# Nanobody edits against a Pseudocercospora YCII-related protein

The nanobody covers a helical face and a long neighboring loop on its target, a YCII-related domain-containing protein from Pseudocercospora. Every structure and outcome here comes from a prediction model, and none from laboratory measurement.

Target sequence: MSESNTWLVQVTANPEKYDVIRTHGKAHLEYNKSLVDSGILILGGPTLVRQPDPNAGKGLEVAGYFAVLRVETEHQARKAISENPFSQHGLWDYESAFVAPFRCTMSSGGN

Starting nanobody: QVQLQESGGGLVQAGGSLRLSCAASRSLNNFLAINWYRQPPGMQRELVATIYARGTTKYADSVKGRFTISRDRARNTVYLQMNSLKPEDTGVYYCNAFQADFESGDFDDYWGQGTQVTVSS

Here is the predicted structure of the unmutated complex.
């Protein structure tokens, strides 16, 4: 298999649409799982308003989303984020997403 | 697991004011939103006010300009200041906190038991 293109994607959340997390959160996770299973989503998760308080449970104060995607084109990367349930229901401002070609040259395993 | 306890309800004449408090059994840090709902007699529960993790607020149209939600992080308490009260504000007021756990997939609402507000004409 030839070297695949990878793309860094970052979106911000529309703060008036946080109810979308309540109603579509499970669909969002299932969509991301499907992208992991297909080899498209290499790394991803919410960006946060602040670091979580370790004494206050496992909730996250979501500000947006960050992902590294393995797809051939920028259009495919933008399509992948636009089809996320949070994008489809107005939580992710996918039209203003930051999308850039990316290559991971350093990482640490098992931090 | 957090427990929420409302207080400050009661009987008040139209035009009056009340301040509701919602005390949490532990820190509400990591909660995405904290809400006040109300249930008028014979009606469904409806959203009144929200304070989000970023500090921004949102209000139902029927209470804008009269109600203010605020938060004291140090005391784990959220308040609803209700001014210029009307008979239609009568109902049971509930505190709600919403937490999104993306690791486990749990998107949970926690509810208080409610406090009665009655506004007489």

Numbering runs sequentially along each chain, without an antibody scheme. Initially, the binder's CDR3 loop lies across target Ile21 to Leu29, CDR1 meets the loop around target Asp53 and Ala56, and CDR2 sits by target Tyr18 and Glu61. All edits are to the binder. Each candidate is built on the current lead, at first the starting design, and its edits are carried forward only if it ranks higher.

## Asn30 to Ala, Phe102 to Trp, Asp109 to Arg

Once these edits are introduced, the nanobody is predicted to bind much more weakly. In CDR1, Ala30 loses asparagine's hydrogen bonds to the backbone of target Asp53 and Gly57. In CDR3, Trp102 gains a hydrogen bond to target His28. Arg109 pairs with target Asp19 but faces a like charge in target Arg22, its former salt-bridge partner.

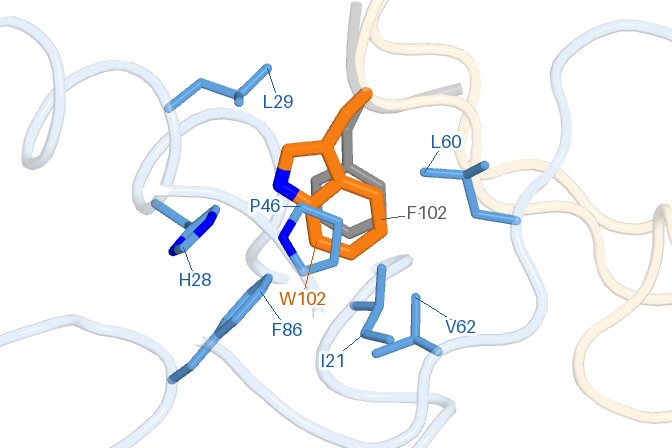
Phe102 to Trp near target Ile21, His28 and Phe86, with the old side chain gray, the new one orange and target residues blue. The close-ups each come from a single predicted structure, whose polar contacts are dashed; the discussion ignores those that don't recur across predictions.

## Arg26 to Ile, Asn35 to Trp, Phe98 to Asp

Evaluated for predicted binding, this combination is strongly unfavorable. The CDR1 edits, at 26 and 35, affect residues that only graze the target. In CDR3, Asp98 forms a salt bridge with target Arg22 but leaves target Ile21, suggesting that charge pairing may not replace the ring's nonpolar contact.

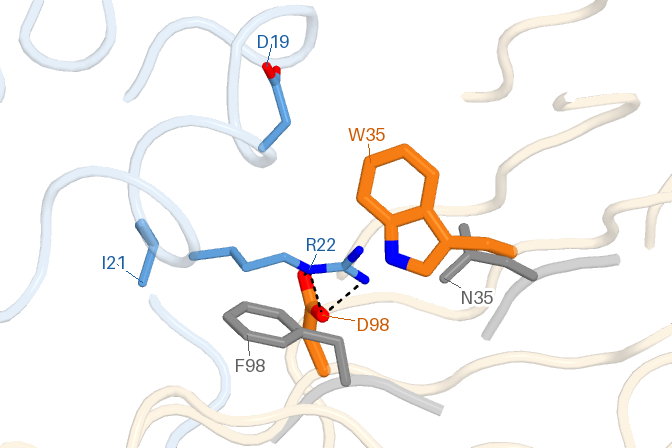
Phe98 to Asp and Asn35 to Trp, with target Ile21 and Arg22.

## Asn30 to Leu, Phe98 to Glu

This variant's predicted affinity falls far below the current lead's. The model cannot place it reliably, so its contacts are unknown. Leucine cannot make side-chain hydrogen bonds, and glutamate removes an aromatic ring; either might matter.

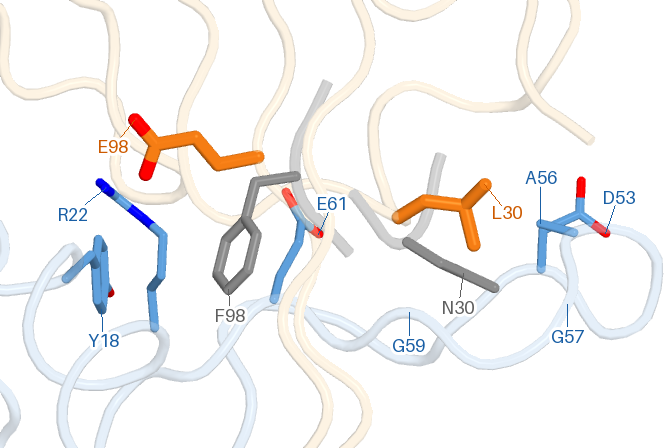
Asn30 to Leu and Phe98 to Glu, with target Arg22, Asp53 and Gly57.

## Leu32 to Pro, Phe98 to Arg, Glu103 to Tyr

This candidate's engagement with the target likely fades. In CDR1, Pro32 keeps target Tyr18 but loses leucine's contacts with target Ile21, Glu61 and Val62. Arg98 leaves target Ile21 and Arg22, while Tyr103 in CDR3 adds only glancing contact. Reduced nonpolar packing is a plausible cause.

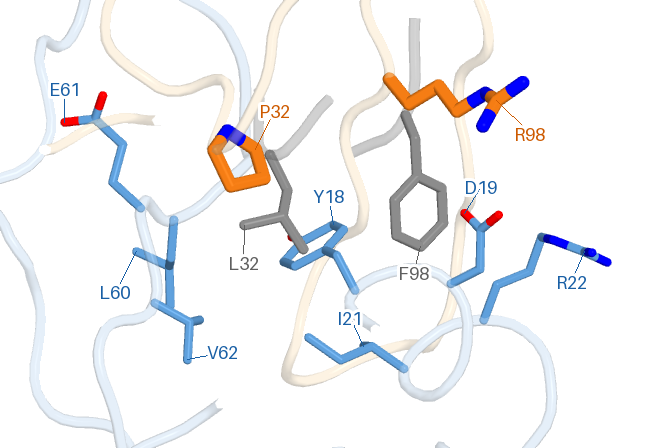
Leu32 to Pro and Phe98 to Arg, with target Tyr18, Ile21 and Val62.

## Ala53 to Leu, Glu103 to Asp

With these edits, the nanobody becomes a weaker binder in the model. Leu53 in CDR2 rests against target Glu61 as alanine does, and neither acid at 103 holds a stable contact. The contacts do not explain the decline.

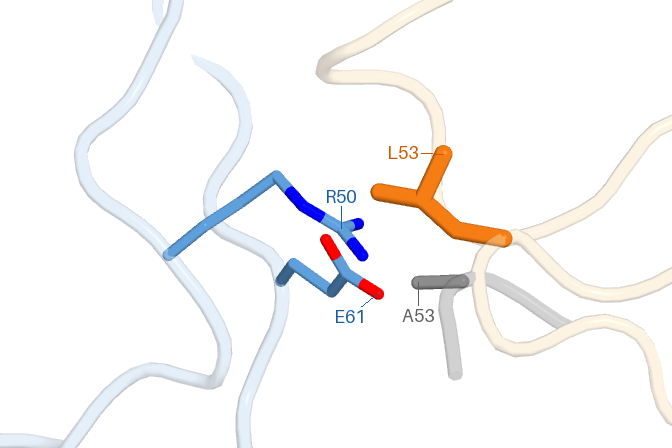
Ala53 to Leu, with target Arg50 and Glu61.

## Arg54 to Asn, Ala100 to Val, Asp101 to Phe

The computed effect on binding is favorable, and this candidate becomes the current lead. In CDR2, Asn54 keeps target Val49 but gives up arginine's hydrogen bond to target Tyr18. In CDR3, Val100 retains the backbone hydrogen bond with target Leu60 and adds target Ile21, while Phe101 extends from target Lys58 to Gly59. Added nonpolar packing may help, though no single edit can be credited.

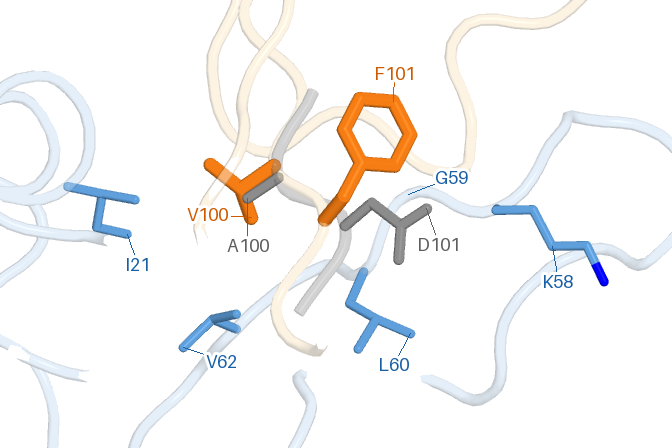
Ala100 to Val and Asp101 to Phe, with target Ile21, Lys58, Gly59 and Leu60.

## Asn54 to Met, Val100 to His

Predicted affinity drops sharply relative to the current lead. Met54 adds target Pro15, and His100 preserves valine's contacts with target Ile21 and Leu60. Lost contacts cannot account for this, although a bulky, polar ring may suit that nonpolar spot poorly.

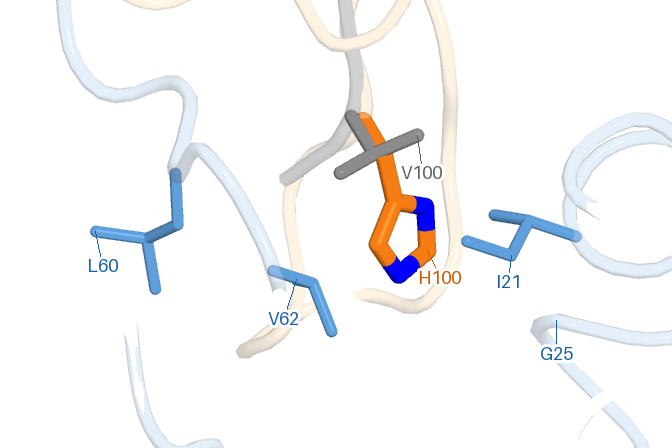
Val100 to His, with target Ile21 and Leu60.

## Asn30 to Phe, Val100 to Gly, Gly105 to Val

This variant's hold on the target likely weakens greatly, and no dependable pose emerges. Phe30 lacks asparagine's hydrogen-bonding groups, Gly100 has no side chain to offer target Ile21, and Val105 may restrict CDR3 beside the target helix. These explanations remain conjecture.

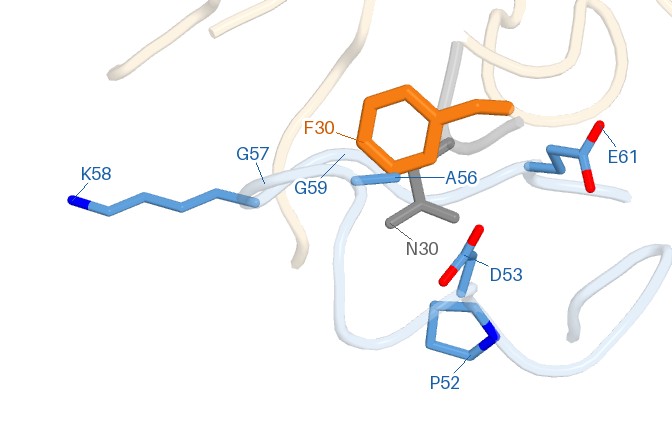
Asn30 to Phe, with target Asp53, Ala56 and Gly57.

## Asn30 to Ile, Tyr52 to Ser

Once this pair is introduced, predicted binding weakens. Ile30 touches target Ala56, Gly57 and Lys58 but makes no hydrogen bonds to their loop. In CDR2, Ser52 keeps the hydrogen bond to the backbone of target Pro15 but loses tyrosine's packing there. Both losses could contribute.

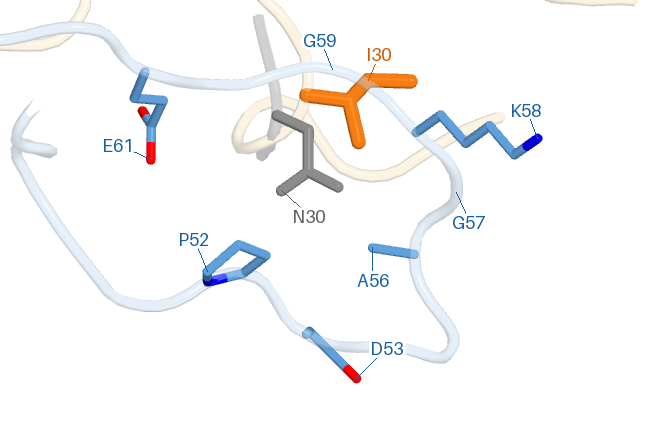
Asn30 to Ile, with target Ala56, Gly57 and Lys58.

## Asn54 to Asp, Asp109 to Gly

The call on predicted binding is strongly unfavorable, with no trustworthy placement on the target. Gly109 removes the charge that pairs with target Arg22, and Asp54 would bring a charge near nonpolar target Val49. Neither effect can be confirmed.

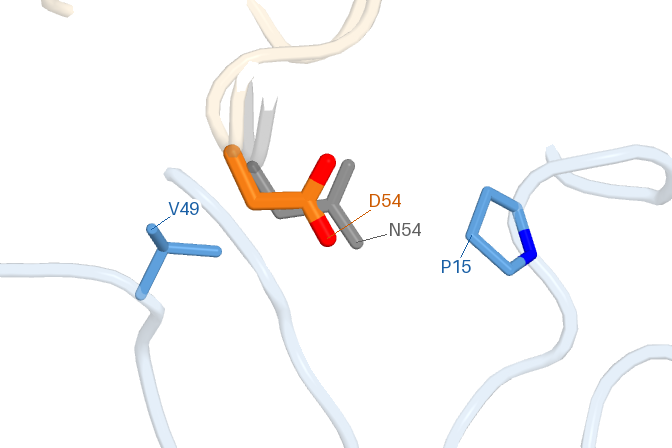
Asn54 to Asp, laid onto the earlier design's pose, with target Pro15 and Val49.

## Asn54 to Tyr, Phe102 to Arg

This variant's computed affinity is greatly decreased. Tyr54 keeps target Val49. Phe102 occupies a pocket lined by target His28, Pro46, Val62, Tyr65, Phe86 and Trp92, whereas Arg102 only brushes target Pro46 and Leu60. This largely nonpolar pocket probably accommodates a charge poorly.

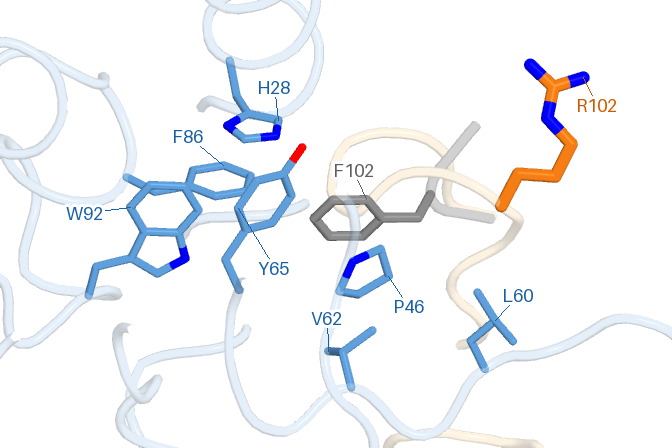
Phe102 to Arg, with target His28, Pro46, Phe86 and Trp92.

## Tyr52 to Thr, Thr56 to Ser, Phe107 to Met

Engagement likely falls steeply in this candidate. Thr52 still touches target Pro15 and Tyr18 but loses the backbone hydrogen bond to the former. Ser56 in CDR2 settles against target Pro15, and Met107 in CDR3 keeps target Arg22. Losing two aromatic rings may matter, but the contacts explain little of so large a drop.

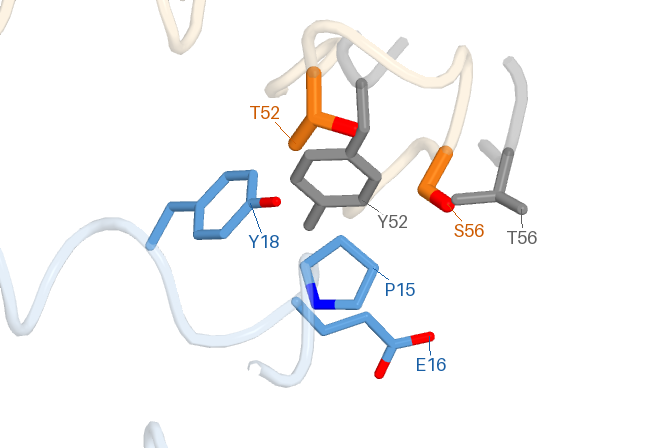
Tyr52 to Thr and Thr56 to Ser, with target Pro15 and Tyr18.

## Arg26 to Ser, Asn29 to Lys, Gly105 to Asn

These edits make the nanobody a much weaker predicted binder. Ser26 makes little contact, Lys29 in CDR1 trades a hydrogen bond to target Asp53 for a salt bridge, and Asn105 meets target Gly25. Elsewhere, binder Asp106 loses its salt bridge with target Lys26 and binder Phe102 leaves target Trp92, hinting that CDR3 shifts.

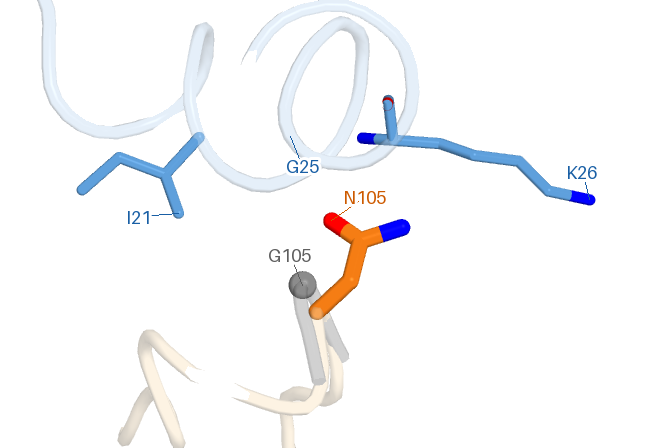
Gly105 to Asn, with target Gly25 and Lys26.

## Ala53 to Asn, Lys58 to Asn

In the model, this CDR2 pair proves strongly unfavorable for binding. Asn53 gains hydrogen bonds to target Tyr18 and the backbone of target Glu61 and Val62, but loses alanine's backbone bond to target Arg50. Binder Asn58 leaves target Glu16, and binder Asn54 leaves target Val49. The new bonds apparently fail to compensate.

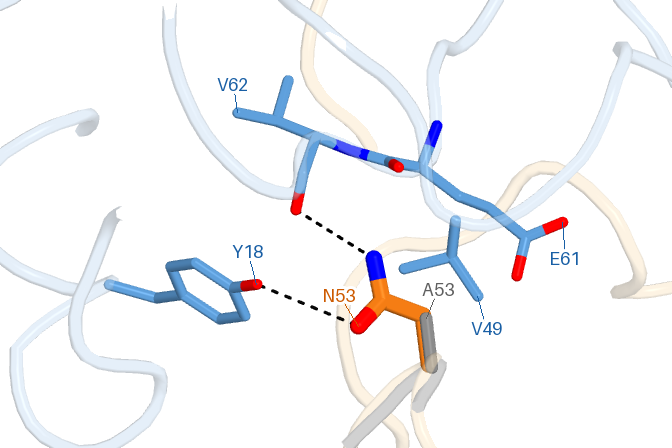
Ala53 to Asn, with target Tyr18, Glu61 and Val62.

## Asn30 to Thr, Val100 to Ala

Predicted affinity rises, and this variant becomes the current lead. Thr30 hydrogen-bonds to the backbone of target Ala56 and Gly59 instead of Asp53 and Gly57, while binder Ser27 gains a hydrogen bond to target Asp53. Restored Ala100 keeps target Ile21 but loses the backbone bond with target Leu60. A better CDR1 fit is plausible, though neither edit is tested alone.

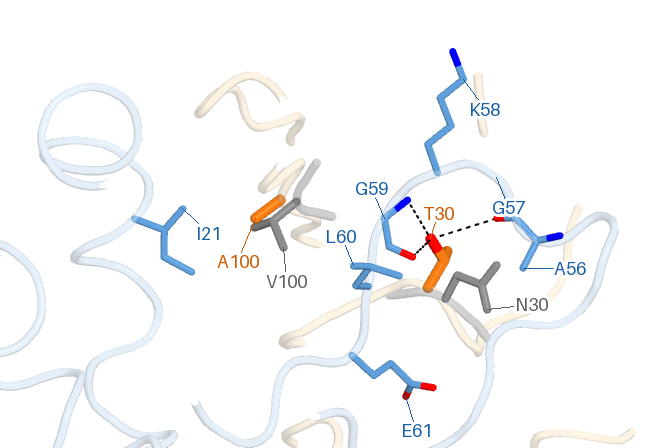
Asn30 to Thr and Val100 to Ala, with target Ile21, Ala56 and Gly59.

## Arg26 to Ile, Thr30 to Leu, Phe102 to Leu

This variant's engagement likely diminishes sharply. Ile26 has no lasting contact. Leu30 forfeits threonine's hydrogen bonds, and binder Ser27 releases target Asp53. Leu102 remains in the pocket but no longer reaches target His28 or Trp92, suggesting that nonpolar character alone is insufficient there.

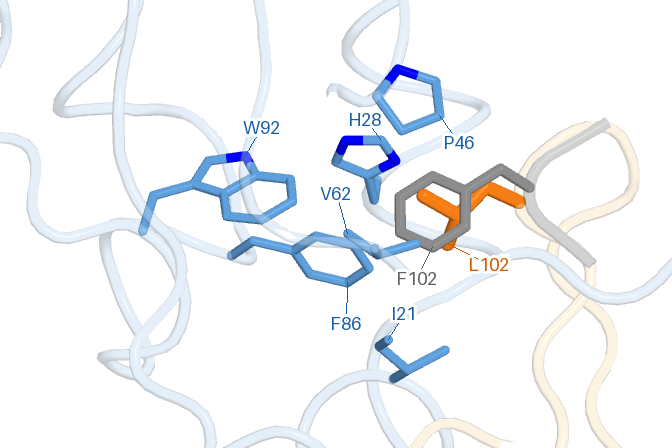
Phe102 to Leu, with target His28, Phe86 and Trp92.

## Asn29 to His, Ala100 to Gln

Once these edits are made, modelled binding becomes much weaker. His29 keeps target Arg50 but loses the hydrogen bond to target Asp53, and binder Ser27 and Thr30 lose their hydrogen bonds too. Gln100 still touches target Ile21. The CDR1 bonds may depend on one another.

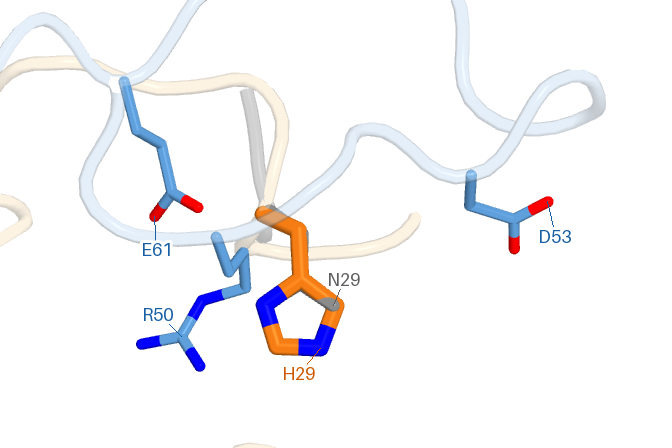
Asn29 to His, with target Arg50 and Asp53.

## Phe31 to Ile, Ala53 to Met, Asn54 to Val

The predicted effect on binding is strongly unfavorable, and the pose is too uncertain to interpret. In the current lead, Phe31 in CDR1 and Asn54 only skim the target, while Ala53 lies against target Glu61. Methionine might crowd that site.

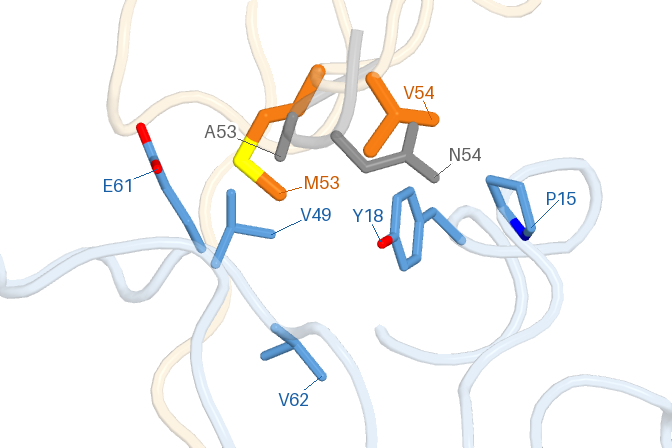
Ala53 to Met and Asn54 to Val, with target Val49 and Glu61.

## The final design

The best design overall comes from the Asn30 to Thr, Val100 to Ala candidate. It ranks above the start, has a confidently predicted interface, and differs by Asn30 to Thr, Arg54 to Asn and Asp101 to Phe.

Final nanobody: QVQLQESGGGLVQAGGSLRLSCAASRSLNTFLAINWYRQPPGMQRELVATIYANGTTKYADSVKGRFTISRDRARNTVYLQMNSLKPEDTGVYYCNAFQAFFESGDFDDYWGQGTQVTVSS

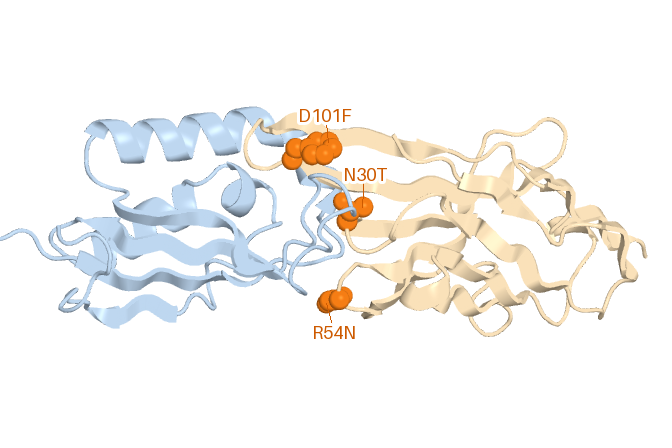
The final complex, with the target pale blue, the binder pale orange and side chains that differ from the start as orange spheres.

## What the target wants from a binder

Because edits always come in groups, these preferences are inferences. The predictions favor phenylalanine at binder position 102, filling the pocket of target Ile21, His28, Pro46, Val62, Phe86 and Trp92. Nearby, they favor a small nonpolar residue at 100, aromatic rings at 52, 98 and 101, and Leu32 against target Tyr18 and Val62.

The target loop from Asp53 to Gly59 appears to want compact hydrogen-bonding partners: binder Ser27, Asn29 and Thr30. On the helix, binder Asp106 and Asp109 complement target Lys26 and Arg22. Asparagine is the best-supported choice at 54, although its contacts do not show why.

The predictions discourage nonpolar residues at 30, charges at 98 or 102, enlarging Ala53, bulky polar residues at 100, and removing the acid at 109. A new salt bridge or hydrogen bond does not by itself signal better predicted binding.